Biochemist: How does a nanobody grip a surface where exposed hydrophobic side chains lie among charges of both signs? The target is the ribosomal processing cysteine protease Prp.

Target sequence: MVEITYREIRNGFELKAEGHCRYAEKGKDIACAGVSTLIVALAKTLEENENKLKIPALIIVEDGYALICAYPKKRYYKEIASAFETVKQGVSWLSEEFEKNVKKLF

Starting nanobody: QVQLQESGGGLVQAGGSLRLSCAASGRISSNFLMGWFRQAPGKEREFVTAIFWRFGTTNYADSVKGRFTISRDNAKNTAYLQMNSLKPEDTAVYYCAGNDVDRGPYEEDIAYWGQGTQVTVSS

The two are predicted to dock like this:
């Protein structure tokens, strides 16, 4: 099972994913592939928009562990928030469709 | 409780190199985030770099990318900052910082600070 947390932290946003998301069993881990895609998409979006952040985003993507923290500049707060909201919506959908594999904790 | 002991500062000519060290007391969690901030005279303290202990994942401010390298030695609970191609603009007090990774590297969330080490780069 992969557990996903999201929280608005002081001056920024945090998304965390923990649990095993392995592609070793083809077709059985569609939910984990979906989570991984959302995480990578958010990471790449933040890397492409680094100039809109107070500091470079903290991006950790490892087997069984992902953490993304972003601290947007004030004038870009809503834009960065929207990127996280898109991922939150994807996680919410995955948690409903694959409730045995994806747990939303936000 | 973690205490951070810094060393390695000094005076160097522009284009030169220095290596900073930051030793953590006791054993640190694999979820520990360690790194440096710096503060130039009359300026606010700014993020320089960080390393996540568990995976060795690094993060750098744009102003130091390609010139500074952070690394760690797990056996010594020590982080190192190799500073190459130093510029007068790098002159600052460098503060080692540590935090739980879930709190990130943003200054207002830092739990542990070192005493600070002066780095001076002359032209």
């Amino acid at each position: 099972m992969v557990e996903i947390t999201y929280r608005e932290i002081r001056n920024g946003f945090e998304l965390k994913a923990e649990g095993h998301c392995r592609y070793a069993e083809k077709g059985k881990d569609i939910a984990c592939a979906g989570v991984s895609t959302l995480i990578v998409a958010l990471a790449k979006t933040l890397e492409e928009n680094e100039n809109k952040l107070k500091i470079p985003a903290l991006i950790i993507v490892e087997d069984g562990y992902a953490l993304i923290c972003a601290y947007p500049k004030k004038r870009y707060y809503k834009e960065i928030a929207s990127a996280f909201e898109t991922v939150k919506q994807g996680v919410s959908w995955l948690s409903e469709e694959f409730e045995k594999n994806v747990k939303k904790l936000f | 409780q973690v205490q951070l002991q810094e060393s390695g500062g000094g005076l160097v000519q522009a284009g030169g190199s220095l290596r900073l060290s930051c030793a953590a007391s006791g054993r640190i969690s694999s979820n520990f985030l360690m790194g440096w901030f710096r503060q130039a005279p009359g300026k606010e303290r700014e993020f320089v770099t960080a390393i996540f202990w568990r995976f060795g994942t690094t993060n750098y401010a744009d102003s130091v990318k390609g010139r500074f390298t952070i690394s760690r030695d797990n056996a010594k609970n020590t982080a190192y900052l190799q500073m190459n191609s130093l510029k007068p603009e790098d002159t600052a007090v460098y503060y080692c910082a540590g935090n739980d990774v879930d709190r990130g590297p943003y200054e207002e969330d830092i739990a542990y600070w070192g005493q600070g080490t002066q780095v001076t780069v002359s032209s």

Structural biologist: It has to cover the greasy parts without burying unpaired charges. Every structure and binding effect here is a computed estimate, untested by experiment. Numbering runs sequentially along each chain, not by an antibody scheme.

Biochemist: What does F55Y+D102N do?

Structural biologist: In CDR2, Phe55 rests against Prp's Ile60, Glu62 and Tyr65. In CDR3, Asp102 forms a salt bridge with Prp's Lys16, hydrogen-bonds through its backbone to Arg7, and lies near Glu14. Predicted affinity is far lower, with no reliable pose. The added hydroxyl or the lost charge could be responsible.

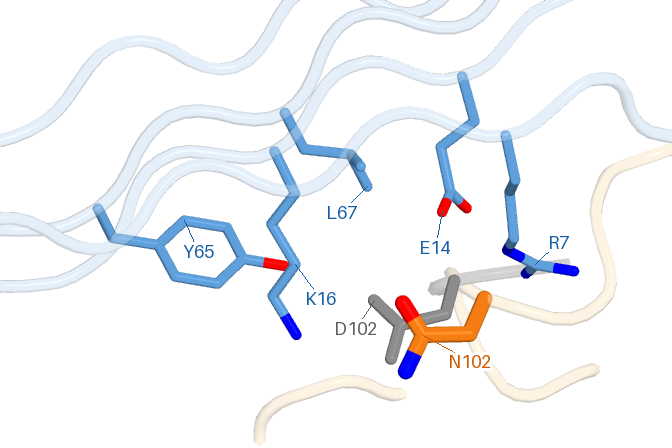
D102N overlaid on the earlier pose, with the old side chain gray, the new one orange, and Prp's residues, including Arg7, Glu14 and Lys16, blue. Throughout, dashed lines are the polar contacts of just the one model drawn; the text follows the consensus of the predictions, so the two can differ.

Biochemist: And D102M+E108D?

Structural biologist: This changes Asp102 along with CDR3's Glu108, which pairs with Prp's Arg10 and hydrogen-bonds to Asn11. The design is less likely to bind, by the model, and its placement is uncertain. Both salt bridges may suffer, since methionine is neutral and aspartate is shorter than glutamate.

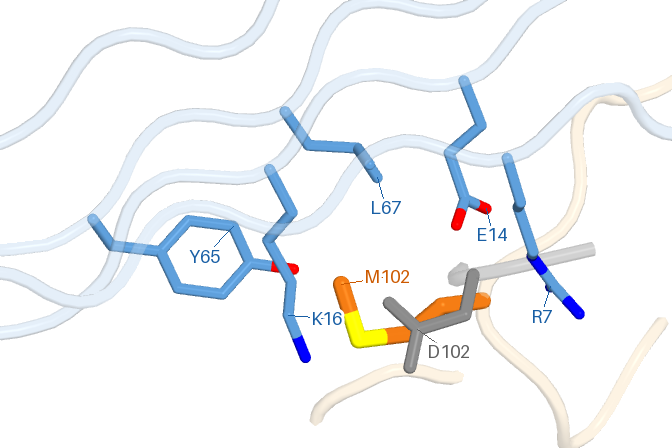
D102M beside Prp's Arg7, Glu14 and Lys16.

Biochemist: What about F55W alone?

Structural biologist: It enlarges the ring lying on Prp's Ile60, Glu62 and Tyr65. Predicted affinity falls steeply. No dependable pose emerges, but the indole may be too bulky here.

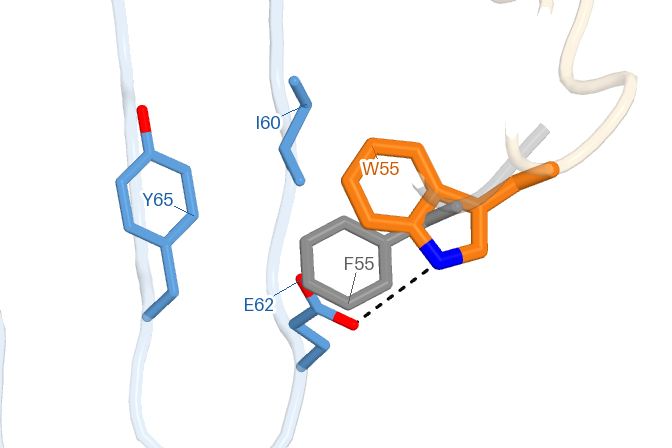
F55W with Prp's Ile60, Glu62 and Tyr65.

Biochemist: How does F55L+Y106D fare?

Structural biologist: It removes two rings, Phe55 and CDR3's Tyr106, which leans on Prp's Asn11, Lys54 and Tyr71. The model finds binding much less likely and cannot settle on a pose. Lost aromatic packing at either site could explain that.

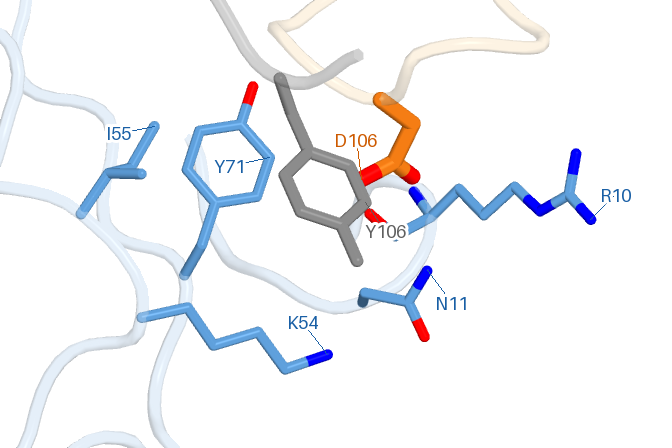
Y106D overlaid on the earlier pose, near Prp's Asn11, Lys54 and Tyr71.

Biochemist: And E108D by itself?

Structural biologist: That shortens the side chain reaching Prp's Arg10 and Asn11. Predicted affinity is essentially unchanged, so the starting nanobody remains the working design. Asp108 only grazes Arg10, and framework Lys65 loses its salt bridge to Prp's Glu50. Those pairings seem dispensable, which points to D102M as the earlier liability.

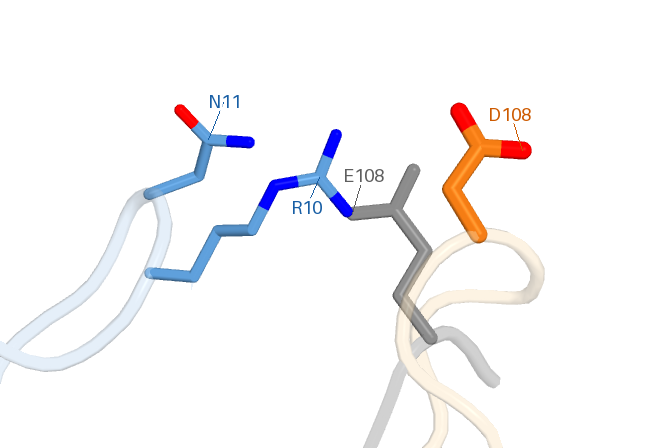
E108D next to Prp's Arg10 and Asn11.

Biochemist: What happens with F55M?

Structural biologist: A flexible chain replaces the ring against Prp's Ile60, Glu62 and Tyr65. Binding becomes far less likely, by the model, with no trustworthy pose. Hydrophobicity alone is apparently insufficient, and the phenyl shape may matter.

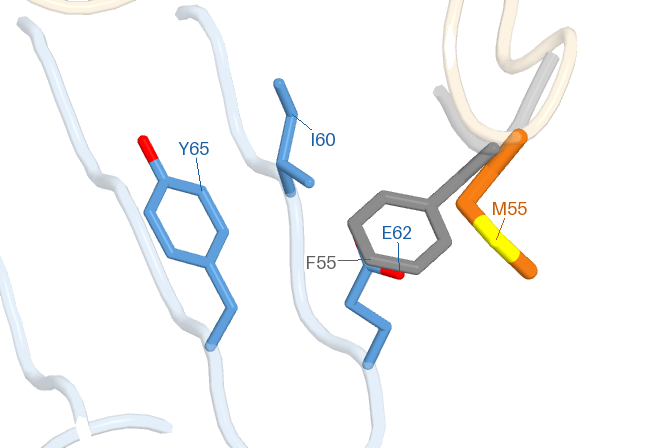
F55M among Prp's Ile60, Glu62 and Tyr65.

Biochemist: And T57F+V101L?

Structural biologist: CDR2's Thr57 touches Prp's Ile60, and CDR3's Val101 touches Prp's Leu67. Predicted affinity is much lower, and the binding geometry is unresolved. Either larger side chain might crowd the target's strands.

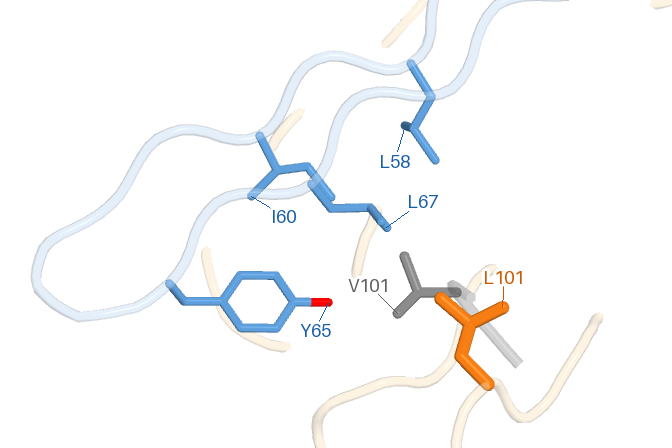
V101L overlaid on the earlier pose, near Prp's Leu58, Ile60 and Leu67.

Biochemist: What comes of N59W+Y106Q?

Structural biologist: CDR2's Asn59 hydrogen-bonds to the backbone of Prp's Pro56, while Tyr106 lies against Prp's Asn11, Lys54 and Tyr71. Predicted affinity is higher, and this becomes the working design. Trp59 covers Prp's Leu58 and Ile60 and bonds to the Ala57 backbone. Gln106 bonds to the backbone of Prp's Arg10 and still meets Tyr71, though Glu108 loses its bond to Prp's Asn11. Burying more hydrophobic surface plausibly helps, but this design cannot separate the two mutations.

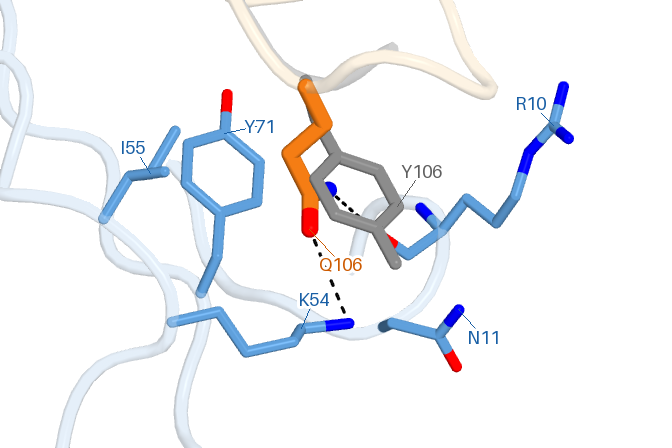
Y106Q with Prp's Arg10, Asn11, Lys54 and Tyr71.

Biochemist: What does D102R do on that background?

Structural biologist: It reverses the charge facing Prp's Lys16 and Glu14. The model rates binding far less likely and gives no convincing pose. Arginine could in principle pair with Glu14, but its bulk, or repulsion from Prp's Lys16 and Arg7, may dominate.

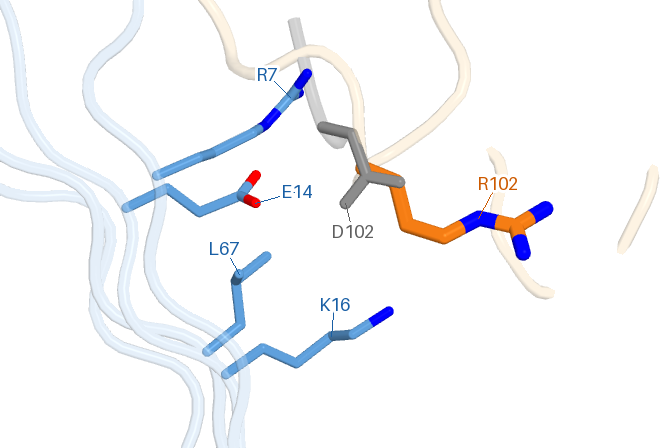
D102R near Prp's Arg7, Glu14 and Lys16.

Biochemist: And P105Y?

Structural biologist: In the working design, CDR3's Pro105 sits against Prp's Ile55 and Tyr71. The new design is more likely to bind, by the model, so the mutation is kept. Tyr105 hydrogen-bonds through its backbone to Prp's Tyr71. Proline restricts the backbone and lacks an amide hydrogen, so the benefit may owe more to removing it than to adding a phenol.

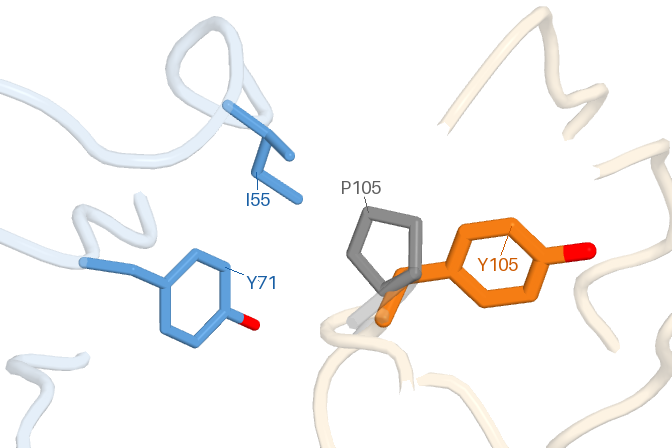
P105Y beside Prp's Ile55 and Tyr71.

Biochemist: How about L33I+V101I?

Structural biologist: CDR1's Leu33 contacts Prp's Leu58, and Val101 contacts Prp's Leu67. Predicted affinity is far higher, and both mutations join the working design. Ile33 only brushes Leu58, Ile101 stays on Leu67, and Glu108 gains a salt bridge to Prp's Lys54. The loops may settle more favorably, but these contacts hardly explain so large a gain, and neither mutation can be credited alone.

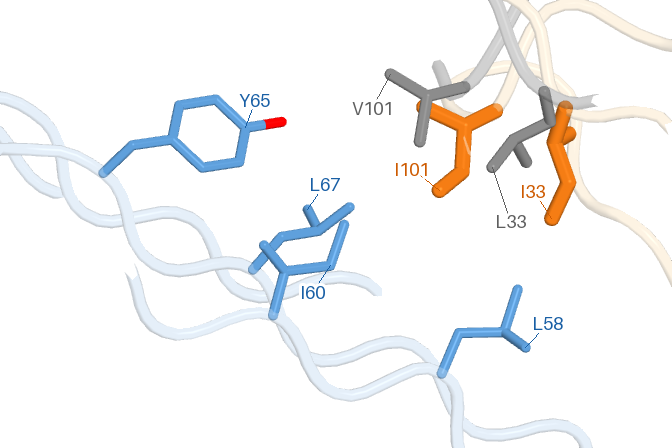
L33I+V101I with Prp's Leu58, Ile60, Tyr65 and Leu67.

Biochemist: What about I101Y+D102Y?

Structural biologist: Tyrosines replace the residues facing Prp's Leu67 and Lys16. Predicted affinity drops sharply, without a credible pose. Crowding, loss of the salt bridge, or both could be the cause.

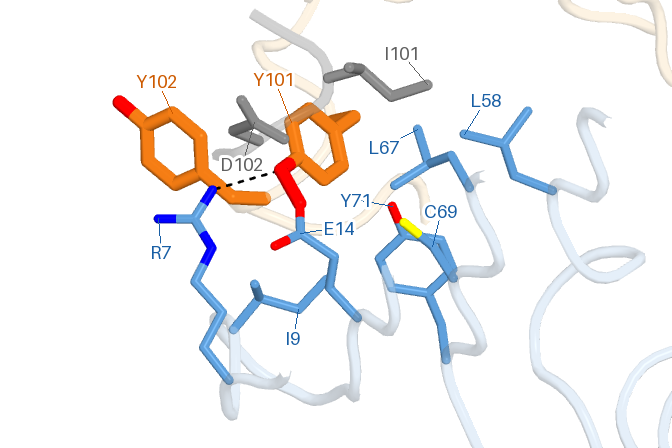
I101Y+D102Y near Prp's Arg7, Glu14, Leu67 and Tyr71.

Biochemist: And F55D+D102E?

Structural biologist: An acid replaces the ring on Prp's Ile60, Glu62 and Tyr65, and the acid paired with Prp's Lys16 grows longer. By the model, binding is much less likely. Glu102 keeps the bonds to Prp's Arg7 and Lys16 and adds one to Tyr65, whereas Asp55 loses the packing and sits near Prp's negative Glu62. That makes F55D the likelier cause. Elsewhere, the binder's Arg54 pairs with Glu62 and Ile101 reaches Prp's Ile60, but Asp109 loses a salt bridge to Prp's Arg10.

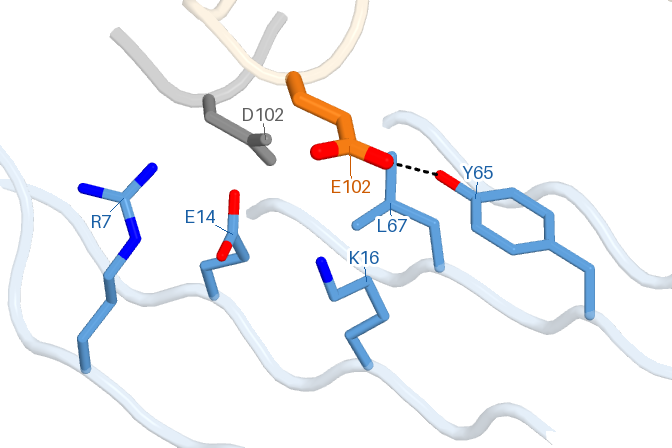
D102E with Prp's Arg7, Lys16 and Tyr65.

Biochemist: What does G104A do?

Structural biologist: CDR3's Gly104 makes only glancing contact with Prp's Ile9 and Tyr71. With one added methyl, predicted affinity is far lower. Ala104 presses on Tyr71, the binder's Asp109 packs against Prp's Arg10, and Asp102 is no longer close to Prp's Glu14. None of that explains the loss, so perhaps the loop needs a backbone conformation that favors glycine.

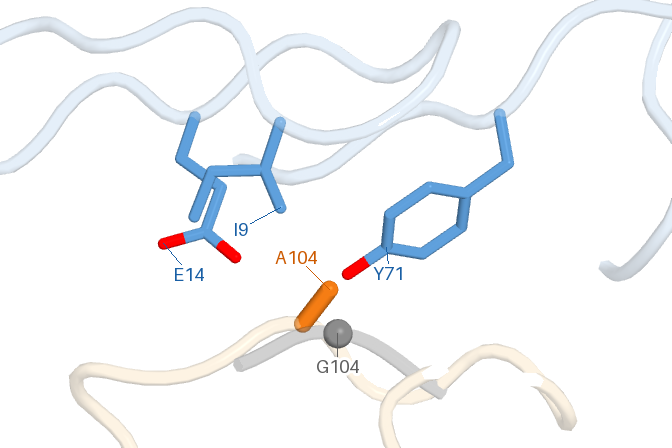
G104A beside Prp's Ile9, Glu14 and Tyr71.

Biochemist: And the reversion Q106Y?

Structural biologist: Gln106 now hydrogen-bonds to Prp's Lys54 and touches Tyr71. Restoring tyrosine lowers predicted affinity. The ring contacts both residues without that hydrogen bond, and the binder's Glu108 and Asp109 lose their salt bridges to Prp's Lys54 and Arg10. Glutamine seems to support this polar network.

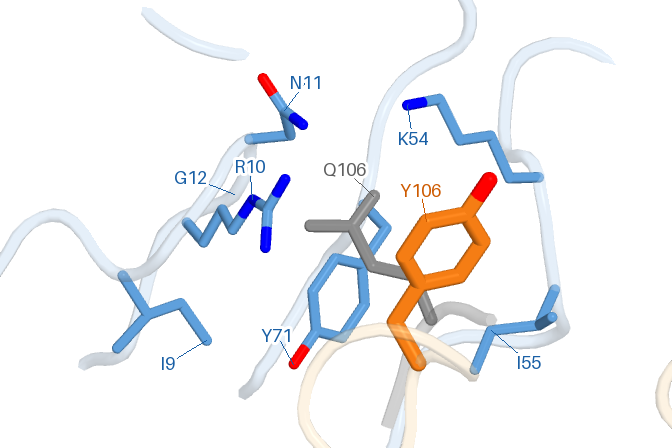
Q106Y near Prp's Arg10, Lys54 and Tyr71.

Biochemist: How does D102N+Y105P compare?

Structural biologist: Asp102 bonds to Prp's Arg7 and Lys16, and the Tyr105 backbone to Prp's Tyr71. The model makes this design far less likely to bind. Asn102 scarcely reaches its former partners, and Pro105 lies on Prp's Leu58 and Tyr71 without the hydrogen bond. Both losses probably contribute.

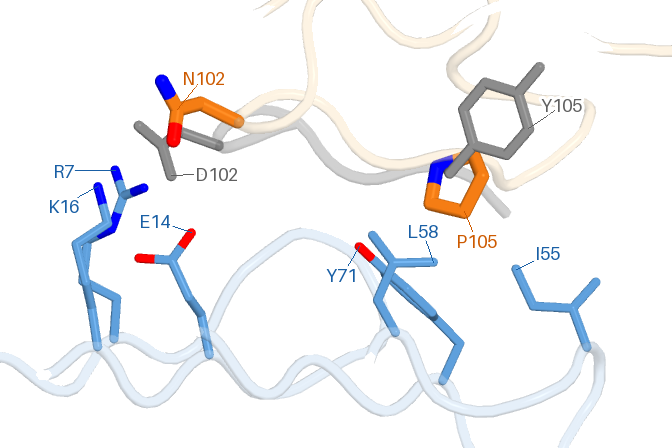
D102N+Y105P with Prp's Arg7, Lys16, Leu58 and Tyr71.

Biochemist: What about G104Y?

Structural biologist: A ring goes where glycine skims Prp's Ile9 and Tyr71. Predicted affinity is much lower. Tyr104 hydrogen-bonds to Prp's Arg7 and contacts Ile9, Glu14, Cys69 and Tyr71, but Gln106 loses its bond to Prp's Lys54. As with alanine, the extra contact may come at the cost of loop strain.

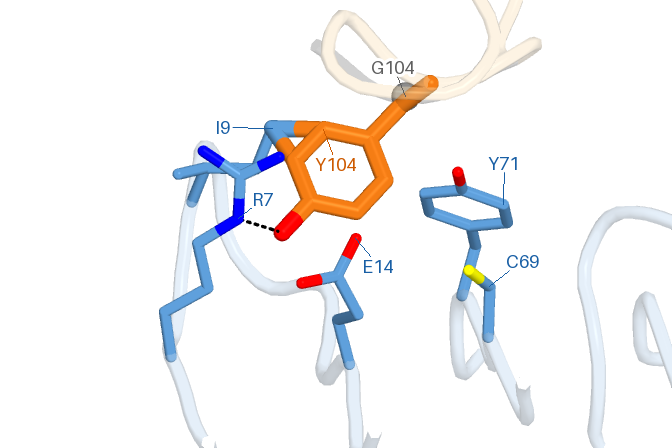
G104Y among Prp's Arg7, Ile9, Glu14, Cys69 and Tyr71.

Biochemist: And N31W+G104W?

Structural biologist: CDR1's Asn31 lightly touches Prp's Tyr65, as Gly104 does Prp's Ile9 and Tyr71. Binding is far less likely, by the model. Trp31 rests on Tyr65, while Trp104 hardly meets Prp's Ile55 and Leu58. Trp59 regains its bond to Prp's Ala57, but Tyr105 trades its bond to Prp's Tyr71 for contact with Ile9, and Glu108 parts from Prp's Lys54. Losing the glycine is the likelier cause, though N31W is not isolated.

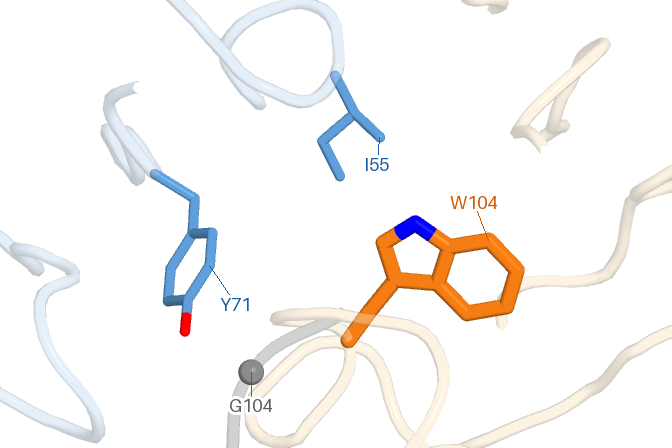
G104W beside Prp's Ile55 and Tyr71.

Biochemist: Which design comes out best overall?

Structural biologist: The one carrying L33I+N59W+V101I+P105Y+Y106Q, with a confidently modeled interface and far higher predicted affinity than the start.

Its sequence: QVQLQESGGGLVQAGGSLRLSCAASGRISSNFIMGWFRQAPGKEREFVTAIFWRFGTTWYADSVKGRFTISRDNAKNTAYLQMNSLKPEDTAVYYCAGNDIDRGYQEEDIAYWGQGTQVTVSS

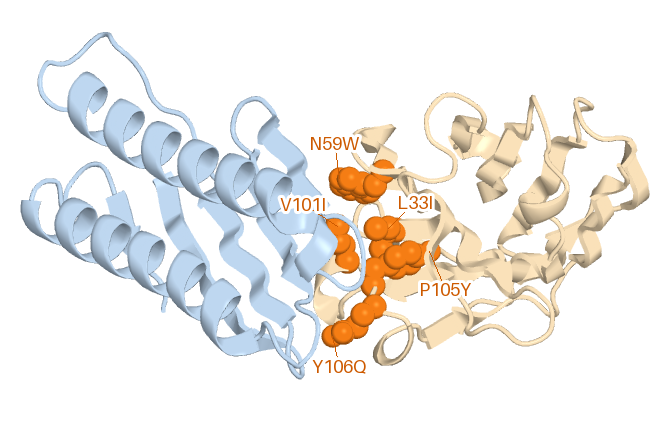
The final complex, with Prp pale blue, the nanobody pale orange, and side chains that differ from the start as orange spheres.

Biochemist: So what does this target want from a binder?

Structural biologist: The predictions favor closely fitted hydrophobic cover for Prp's Leu58, Ile60, Tyr65 and Leu67. The binder supplies it chiefly with Phe52, Phe55, Thr57, Trp59 and Ile101, while framework Phe47 covers Prp's Ile55 and Pro56. Phenylalanine is preferred to everything tried at binder position 55, whereas Trp59, Ile33 and Ile101 are supported only as members of paired mutations.

In CDR3, they favor an acid at 102 facing Prp's Lys16, glycine at 104, tyrosine at 105 with its backbone bonded to Prp's Tyr71, and glutamine at 106 facing Prp's Lys54. The binder's Glu108 and Asp109 add salt bridges to Prp's Lys54 and Arg10. The predictions argue against resizing or charging Phe55, neutralizing or reversing Asp102, restoring proline at 105, or adding a side chain at 104, even one that makes new contacts.